Side-chain changes in a minibinder for EPSP synthase

The target was a bacterial EPSP synthase (3-phosphoshikimate 1-carboxyvinyltransferase), possibly a single domain of the enzyme.

Target sequence: MIRPQKLHNIEIPEELIPNIIDEIPILSILAARSEGTLVLRHASELRFKESDRIKAIVQNLRQIGVEVEEFEDGFQVCGPQSFKGGKITTFGDHRIAMSFAIADLLSDEPIEPDDPDCAAVSFPDFYHILKSVVQA

Starting binder sequence: RIYLRVYPEGNNIVISIEMRPDDDDDDEDAAYVDVIADKENHKFFFERLMMGILELIKEFKRRQ

The two are predicted to dock like this:
Amino acid sequence: MIRPQKLHNIEIPEELIPNIIDEIPILSILAARSEGTLVLRHASELRFKESDRIKAIVQNLRQIGVEVEEFEDGFQVCGPQSFKGGKITTFGDHRIAMSFAIADLLSDEPIEPDDPDCAAVSFPDFYHILKSVVQA
Amino acid sequence: RIYLRVYPEGNNIVISIEMRPDDDDDDEDAAYVDVIADKENHKFFFERLMMGILELIKEFKRRQ
Repeated sequence: MIRPQKLHNIEIPEELIPNIIDEIPILSILAARSEGTLVLRHASELRFKESDRIKAIVQNLRQIGVEVEEFEDGFQVCGPQSFKGGKITTFGDHRIAMSFAIADLLSDEPIEPDDPDCAAVSFPDFYHILKSVVQA
Repeated sequence: RIYLRVYPEGNNIVISIEMRPDDDDDDEDAAYVDVIADKENHKFFFERLMMGILELIKEFKRRQ
């Protein structure tokens, strides 16, 4: 018998941040739906990726109805929160686009990217499987 | 409900994800995945994580 843990922060040890910096967009989606609070600090490198990913994550989460606090070097999101759908901006960033495609699977209303082809060129297998989850 | 953990295990990084129905304690209805990468060679971790999450969601929906 395994009981879910409750009332825990979703802590990422600071020494792991460099190792998972590129996974933070999808982790923010999961954290917003999870019990607990993800507090991300020491991640200002995210602003200098394909896009300012801190801005992208915060702006897009807010656009789909999620409360989130932005820091200069990170953000904080406390779950569980519902995704209410809406239009999001990919900023030409395939990890943002793919992360919010997952969020769409978990959303009460559609999440619509401004550039739906952003990640399809890079990862066609991902979108093939994504469609199978939707249509099945 | 989703439960998310991110933690080190030896020389590895573990992202552990569980999905359960909101008001159902039956473990048969729950699905989970652990996605594991080496701290020193974590190329393609994002891709493996995304694929793992898709399969998790698919499995969770199948169990409903």

All structures and effects described here are computed predictions, and none has been checked by experiment.

1. The predicted effect of R1Y+L49V+E55M was negative. In the parent, Arg1 of the binder's first strand formed a salt bridge with target Glu35. Tyrosine, lacking the charge, lay against target Pro80 instead, and neighbouring Ile2 lost its backbone hydrogen bond to Glu35. In the binder's helix, the shorter Val49 only grazed target Glu23 and Ile26, while position 55 remained peripheral. Loosening at both strand and helix may explain the decline.

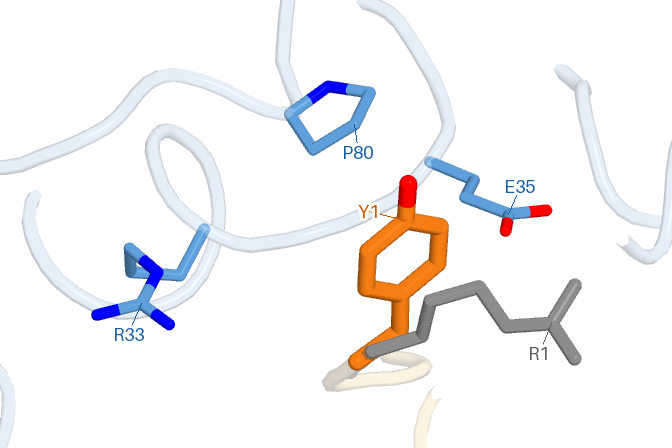
R1Y near target Arg33, Glu35 and Pro80, with the old side chain in gray, the new one in orange and target residues in blue. Throughout, dashed lines are the polar contacts of just the one model drawn; the text goes by what most predictions agree on, which may be fewer bonds.

2. H42S+L54Y gave a poorer predicted binder. Serine dropped the hydrogen bond from the binder's loop residue His42 to the backbone of target Asn19. On the helix, Leu54 had rested among target Ile102, Phe126, Ile129 and Leu130, whereas tyrosine met only Leu105. Binder Glu47 and Met51 also parted from target Phe123 and Phe126, suggesting that the large, polar-tipped ring was poorly accommodated.

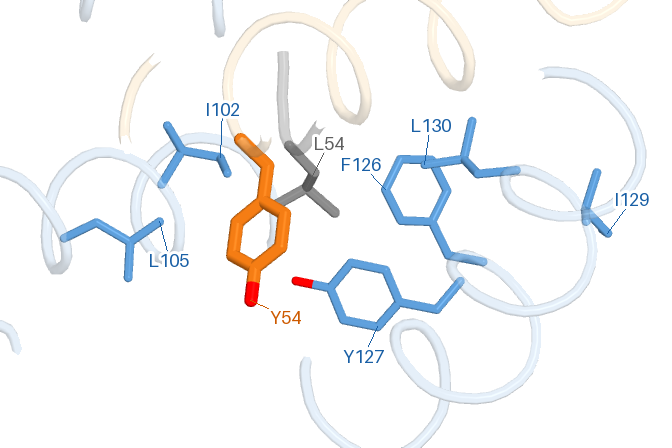
L54Y with target Ile102, Leu105, Phe126, Ile129 and Leu130.

3. With I15L+F46A, the design was expected to be a much weaker binder. Leu15, on the second strand, preserved the contact with target Leu27, although binder Leu4 and Val6 lost some packing. Ala46, on the helix, kept the backbone hydrogen bond to target Glu23 but could not reach Ile26 or Met98 as phenylalanine had. Removal of the ring was the likelier cause, though it was not tested alone.

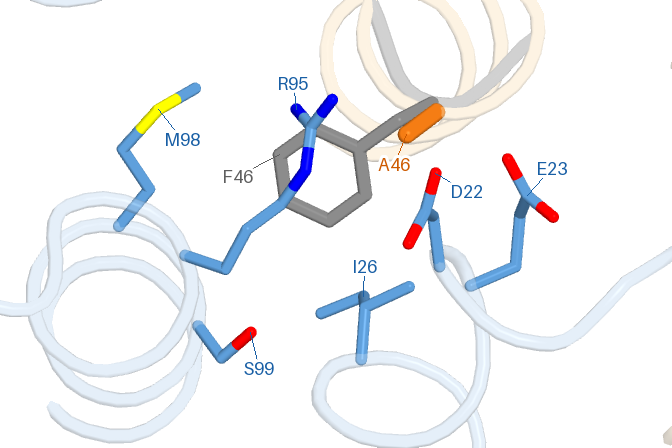
F46A with target Glu23, Ile26, Arg95 and Met98.

4. V6M+I53M+K61V was predicted to be very harmful, and the binder could no longer be placed reliably. In the parent, strand residue Val6 touched target Ile12 and Leu27, helix residue Ile53 touched Ile26, Leu30 and Ile102, and Lys61 sat at the margin. Longer methionines may have crowded the interface, but no dependable contacts were available to show it.

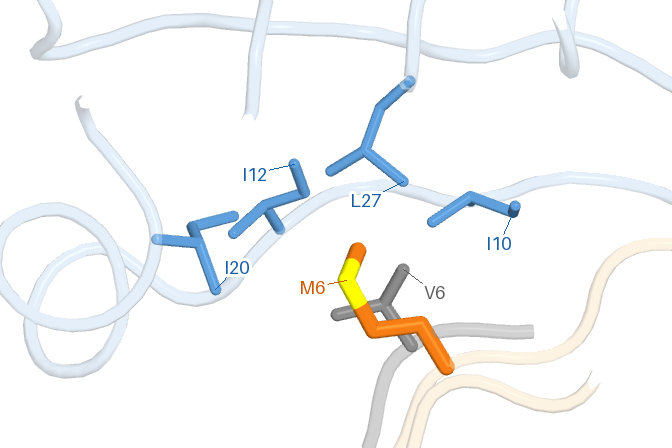
V6M with target Ile10, Ile12, Ile20 and Leu27.

5. L4R+E47L+L54V had a negative predicted effect. Leu4 had joined the first strand to a hydrophobic patch of target Ile10, Leu27, Leu30 and Ala31. Arginine gained a hydrogen bond to target Asn9 but gave up Ile10 and Leu27, plausibly because its charge suited that patch poorly. On the helix, Leu47 added target Met98, while Val54 touched Ile129 and Val133 and left Ile102, Phe126 and Leu130. The new contacts apparently did not repay the losses.

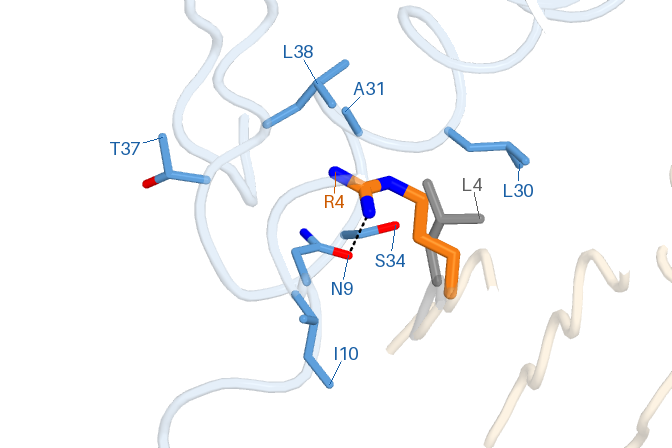
L4R with target Asn9, Ile10, Leu30 and Ala31.

6. I2P+K58Q+K61E produced a far poorer predicted binder, with no trustworthy model of the complex. The binder's Ile2 had made backbone hydrogen bonds with target Ser34 and Glu35. Proline has no amide hydrogen to donate and fits strands poorly, so it may have disrupted this pairing. The two helix lysines had only brushed the target, but replacing them also made the binder more negative, and that contribution could not be separated.

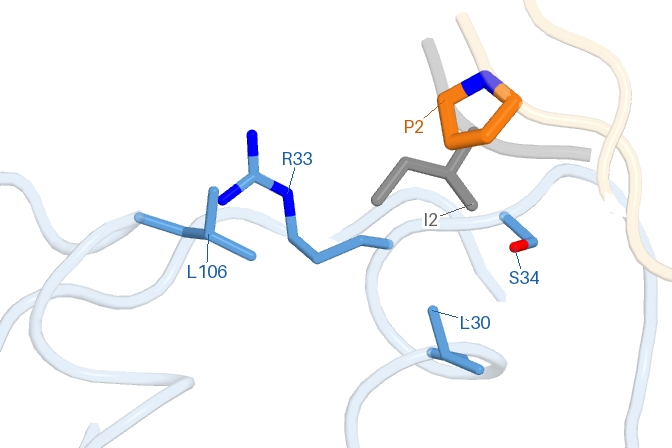
I2P with target Leu30, Arg33, Ser34 and Leu106.

7. The design carrying L4I+K39Q+K61L was expected to be a weaker binder. Ile4 retained target Ile10 and Leu30 but lost Leu27 and Ala31, suggesting that the position of the side-chain branch mattered as well as hydrophobicity. Binder Val6 also left target Leu27, and Phe46 left Ile26. Loop position 39 and helix position 61 made only faint contact before and after.

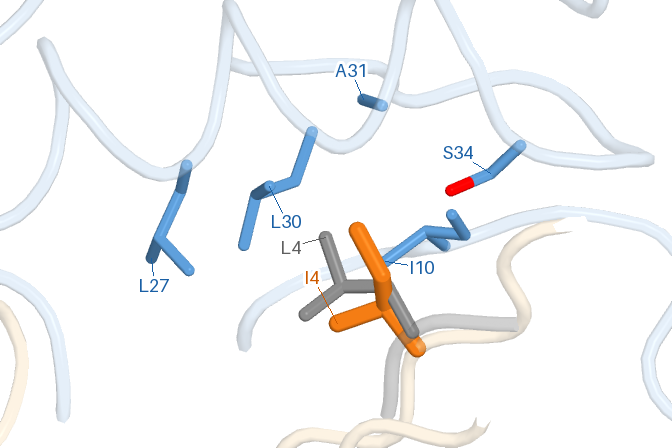
L4I with target Ile10, Leu27, Leu30 and Ala31.

8. I2M+M50I was predicted to be helpful, and this design became the parent. Met2 kept the backbone pairing with target Glu35 and, although the hydrogen bond to Ser34 went, extended to Leu30. On the helix, Ile50 held target Ile26, Ile102 and Phe126 while exchanging Met98 for Phe123. Nearby helix contacts were reshuffled, with some lost. Both residues stayed hydrophobic and may simply have fitted better, but neither could be credited alone.

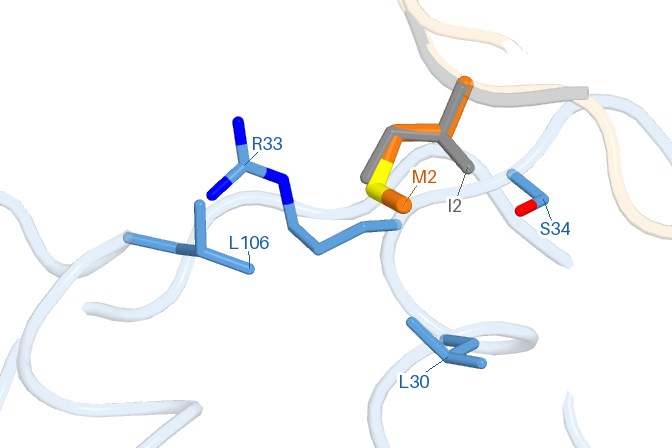
I2M with target Leu30, Arg33, Ser34 and Leu106.

9. The predicted effect of E47L+L49F+L54F was strongly negative. Leu47 touched target Phe123 as glutamate had. The new helix rings broadened the contact, Phe49 adding target Leu27 and Leu30, and Phe54 adding Leu105, Phe126 and Leu130. However, binder Phe46 lost its backbone hydrogen bond to target Glu23, and Met51 left Phe123. The extra bulk may have kept the helix from seating properly.

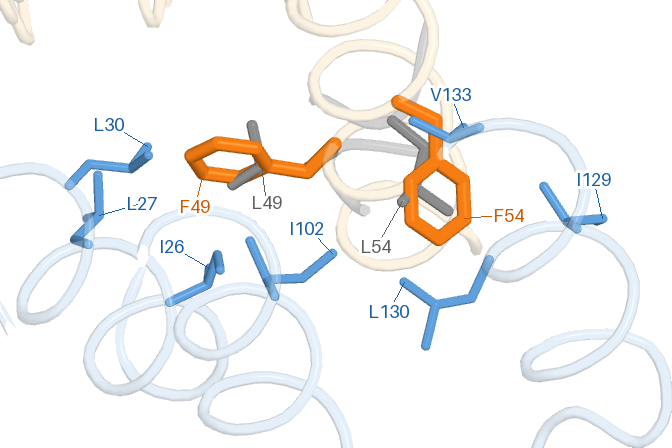
L54F and L49F with target Ile26, Leu27, Leu30, Ile102, Ile129 and Leu130.

10. H42T+I53T+K61R yielded a better predicted binder and was carried forward. Arg61, late in the helix, formed a hydrogen bond to the backbone of target Leu105, where lysine had only skimmed Val133. Thr53 made lighter contact than isoleucine, while binder Ile50 gained target Met98. Loop position 42, by now only marginally near target Asn19, remained so. The new hydrogen bond and reduced helix bulk were both plausible contributors.

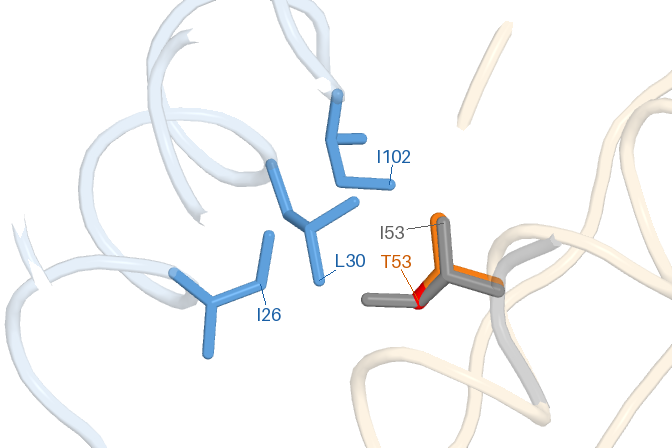
I53T with target Ile26, Leu30 and Ile102.

11. I17L+F46L+L49P was expected to weaken binding greatly, and no reliable arrangement of the chains emerged. In the parent, strand residue Ile17 lay against target Leu30, and helix residues Phe46 and Leu49 both covered Glu23 and Ile26. Proline within a helix interrupts its backbone hydrogen bonding, making it an obvious suspect, although the aromatic ring at position 46 was removed as well.

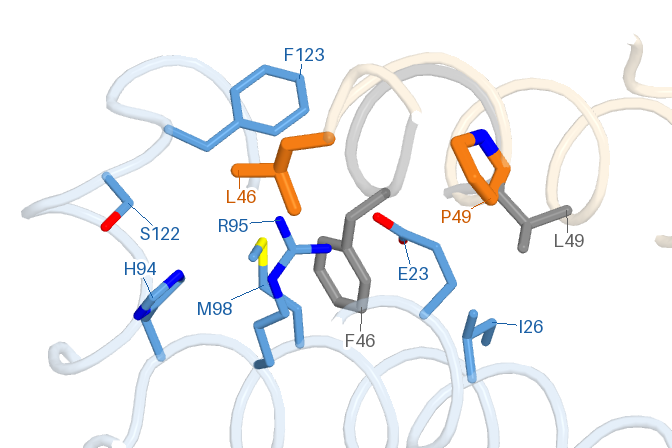
F46L and L49P with target Glu23, Ile26, Arg95 and Met98.

12. F46R+L54K was predicted to be markedly harmful. Arg46 kept the backbone hydrogen bond to target Glu23, but lost Ile26 and Met98 and brought a positive charge close to Arg95. Lys54 put another charge against hydrophobic target residues, Ile102 and Leu105. The binder shifted and formed new contacts elsewhere. Repulsion and the cost of burying charge probably outweighed them.

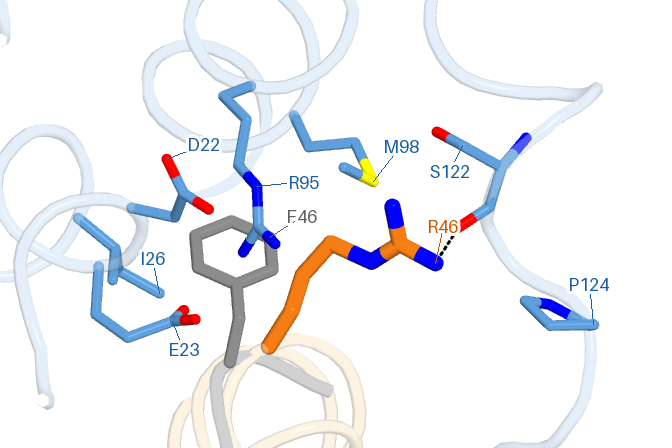
F46R with target Glu23, Ile26, Arg95 and Met98.

13. The predicted effect of Y3F+R5E+L54A was positive, and the design replaced the parent. On the first strand, Phe3 lay against target Glu35 as tyrosine had, Glu5 made no lasting contact, and Arg1 recovered its salt bridge with Glu35. Ala54 surrendered nearly all of leucine's packing, merely grazing target Ile102. The contacts did not fully explain the gain: the salt bridge may have helped, or a minimal side chain may have let the helix settle.

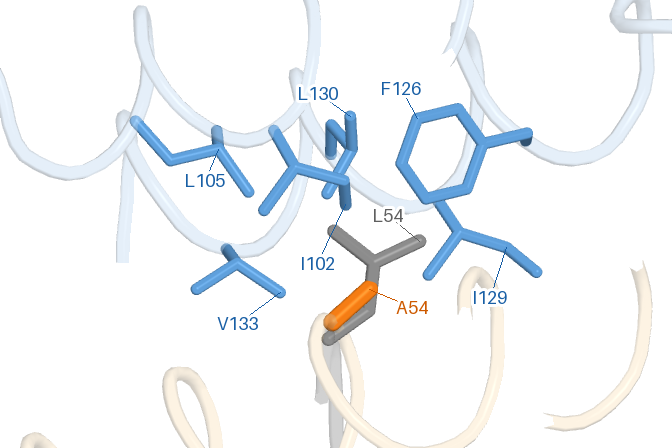
L54A with target Ile102, Phe126, Leu130 and Val133.

14. P8R+E18L was predicted to be harmless but brought no clear benefit, so the parent was kept. Arg8, on the first strand, touched target Leu16 as proline had, presumably through its aliphatic stem. Position 18, on the second strand, did not engage the target with either residue. A new contact between binder Lys39 and target Asn19 made no evident difference.

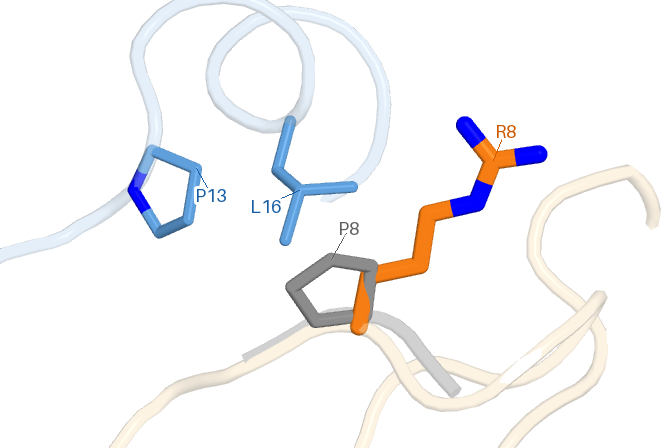
P8R with target Pro13 and Leu16.

15. With E5R+P8R+E40D, expected binding was essentially unchanged, and the parent again stayed. This time Arg8 formed a salt bridge with target Glu15 while still touching Leu16. Strand position 5 and loop position 40 remained clear of the target. The salt bridge may have been too exposed to water to add much, and restoring Arg5 without an evident penalty suggested that R5E had not driven the gain in step 13.

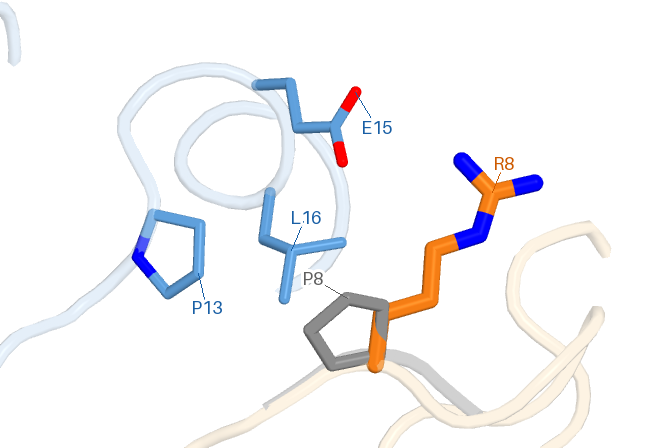
P8R with target Pro13, Glu15 and Leu16.

16. P8V+A54K+I57F made a much poorer predicted binder. Val8 kept target Leu16, and Phe57, on the helix, touched Leu105 and Leu106 as isoleucine had. Lys54 found no steady partner, while binder Ile13 lost target Asn19 and Lys58 lost Val133. These modest differences hardly accounted for so large a fall, although a charge beside a hydrophobic surface and added helix bulk were possible causes.

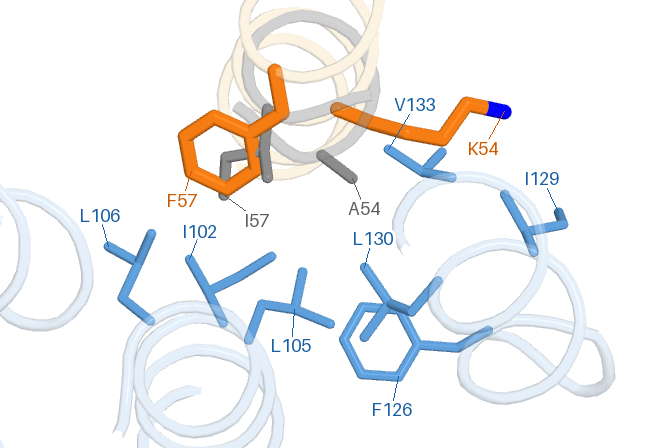
I57F and A54K with target Ile102, Leu105, Leu106, Phe126 and Val133.

The best design was that of step 13, carrying I2M+Y3F+R5E+H42T+M50I+I53T+L54A+K61R. It was a far better predicted binder than the start, and its interface was modelled with confidence.

Final binder sequence: RMFLEVYPEGNNIVISIEMRPDDDDDDEDAAYVDVIADKENTKFFFERLIMGTAELIKEFRRRQ

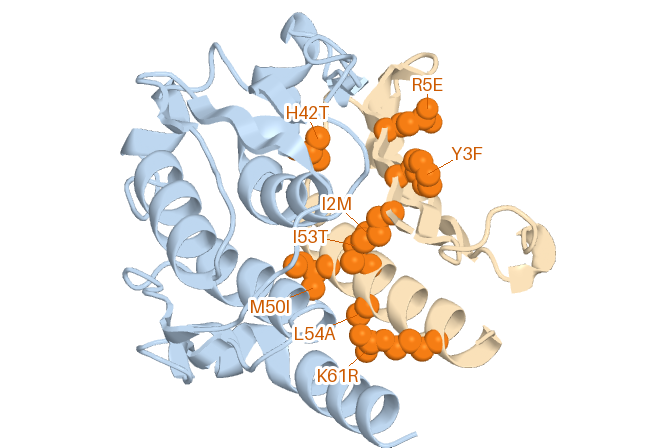
The final complex, with the target in pale blue, the binder in pale orange and side chains that differ from the start as orange spheres.

The predictions favored a binder that covered the target's hydrophobic surface with closely fitting side chains and secured the edges with polar contacts. On the strands, this meant Arg1 and the backbone of Met2 engaging target Glu35, leucine at position 4 against Ile10, Leu27, Leu30 and Ala31, and aliphatic residues at 6, 13, 15 and 17. On the helix, it meant phenylalanine at 46 against target Ile26, Arg95 and Met98, medium-sized aliphatic residues at 49, 50 and 57, small residues at 53 and 54, and arginine at 61 reaching the backbone of target Leu105. Binder positions 5, 8, 18 and 40 appeared tolerant.

Because changes came in groups, these preferences remained inferences. The predictions argued against replacing binder Leu4 or Phe46, introducing proline at 2 or 49, adding aromatic bulk at 49, 54 or 57, and placing positive charge beside target Arg95 or the hydrophobic patches. They favored a good fit over simply making more contact.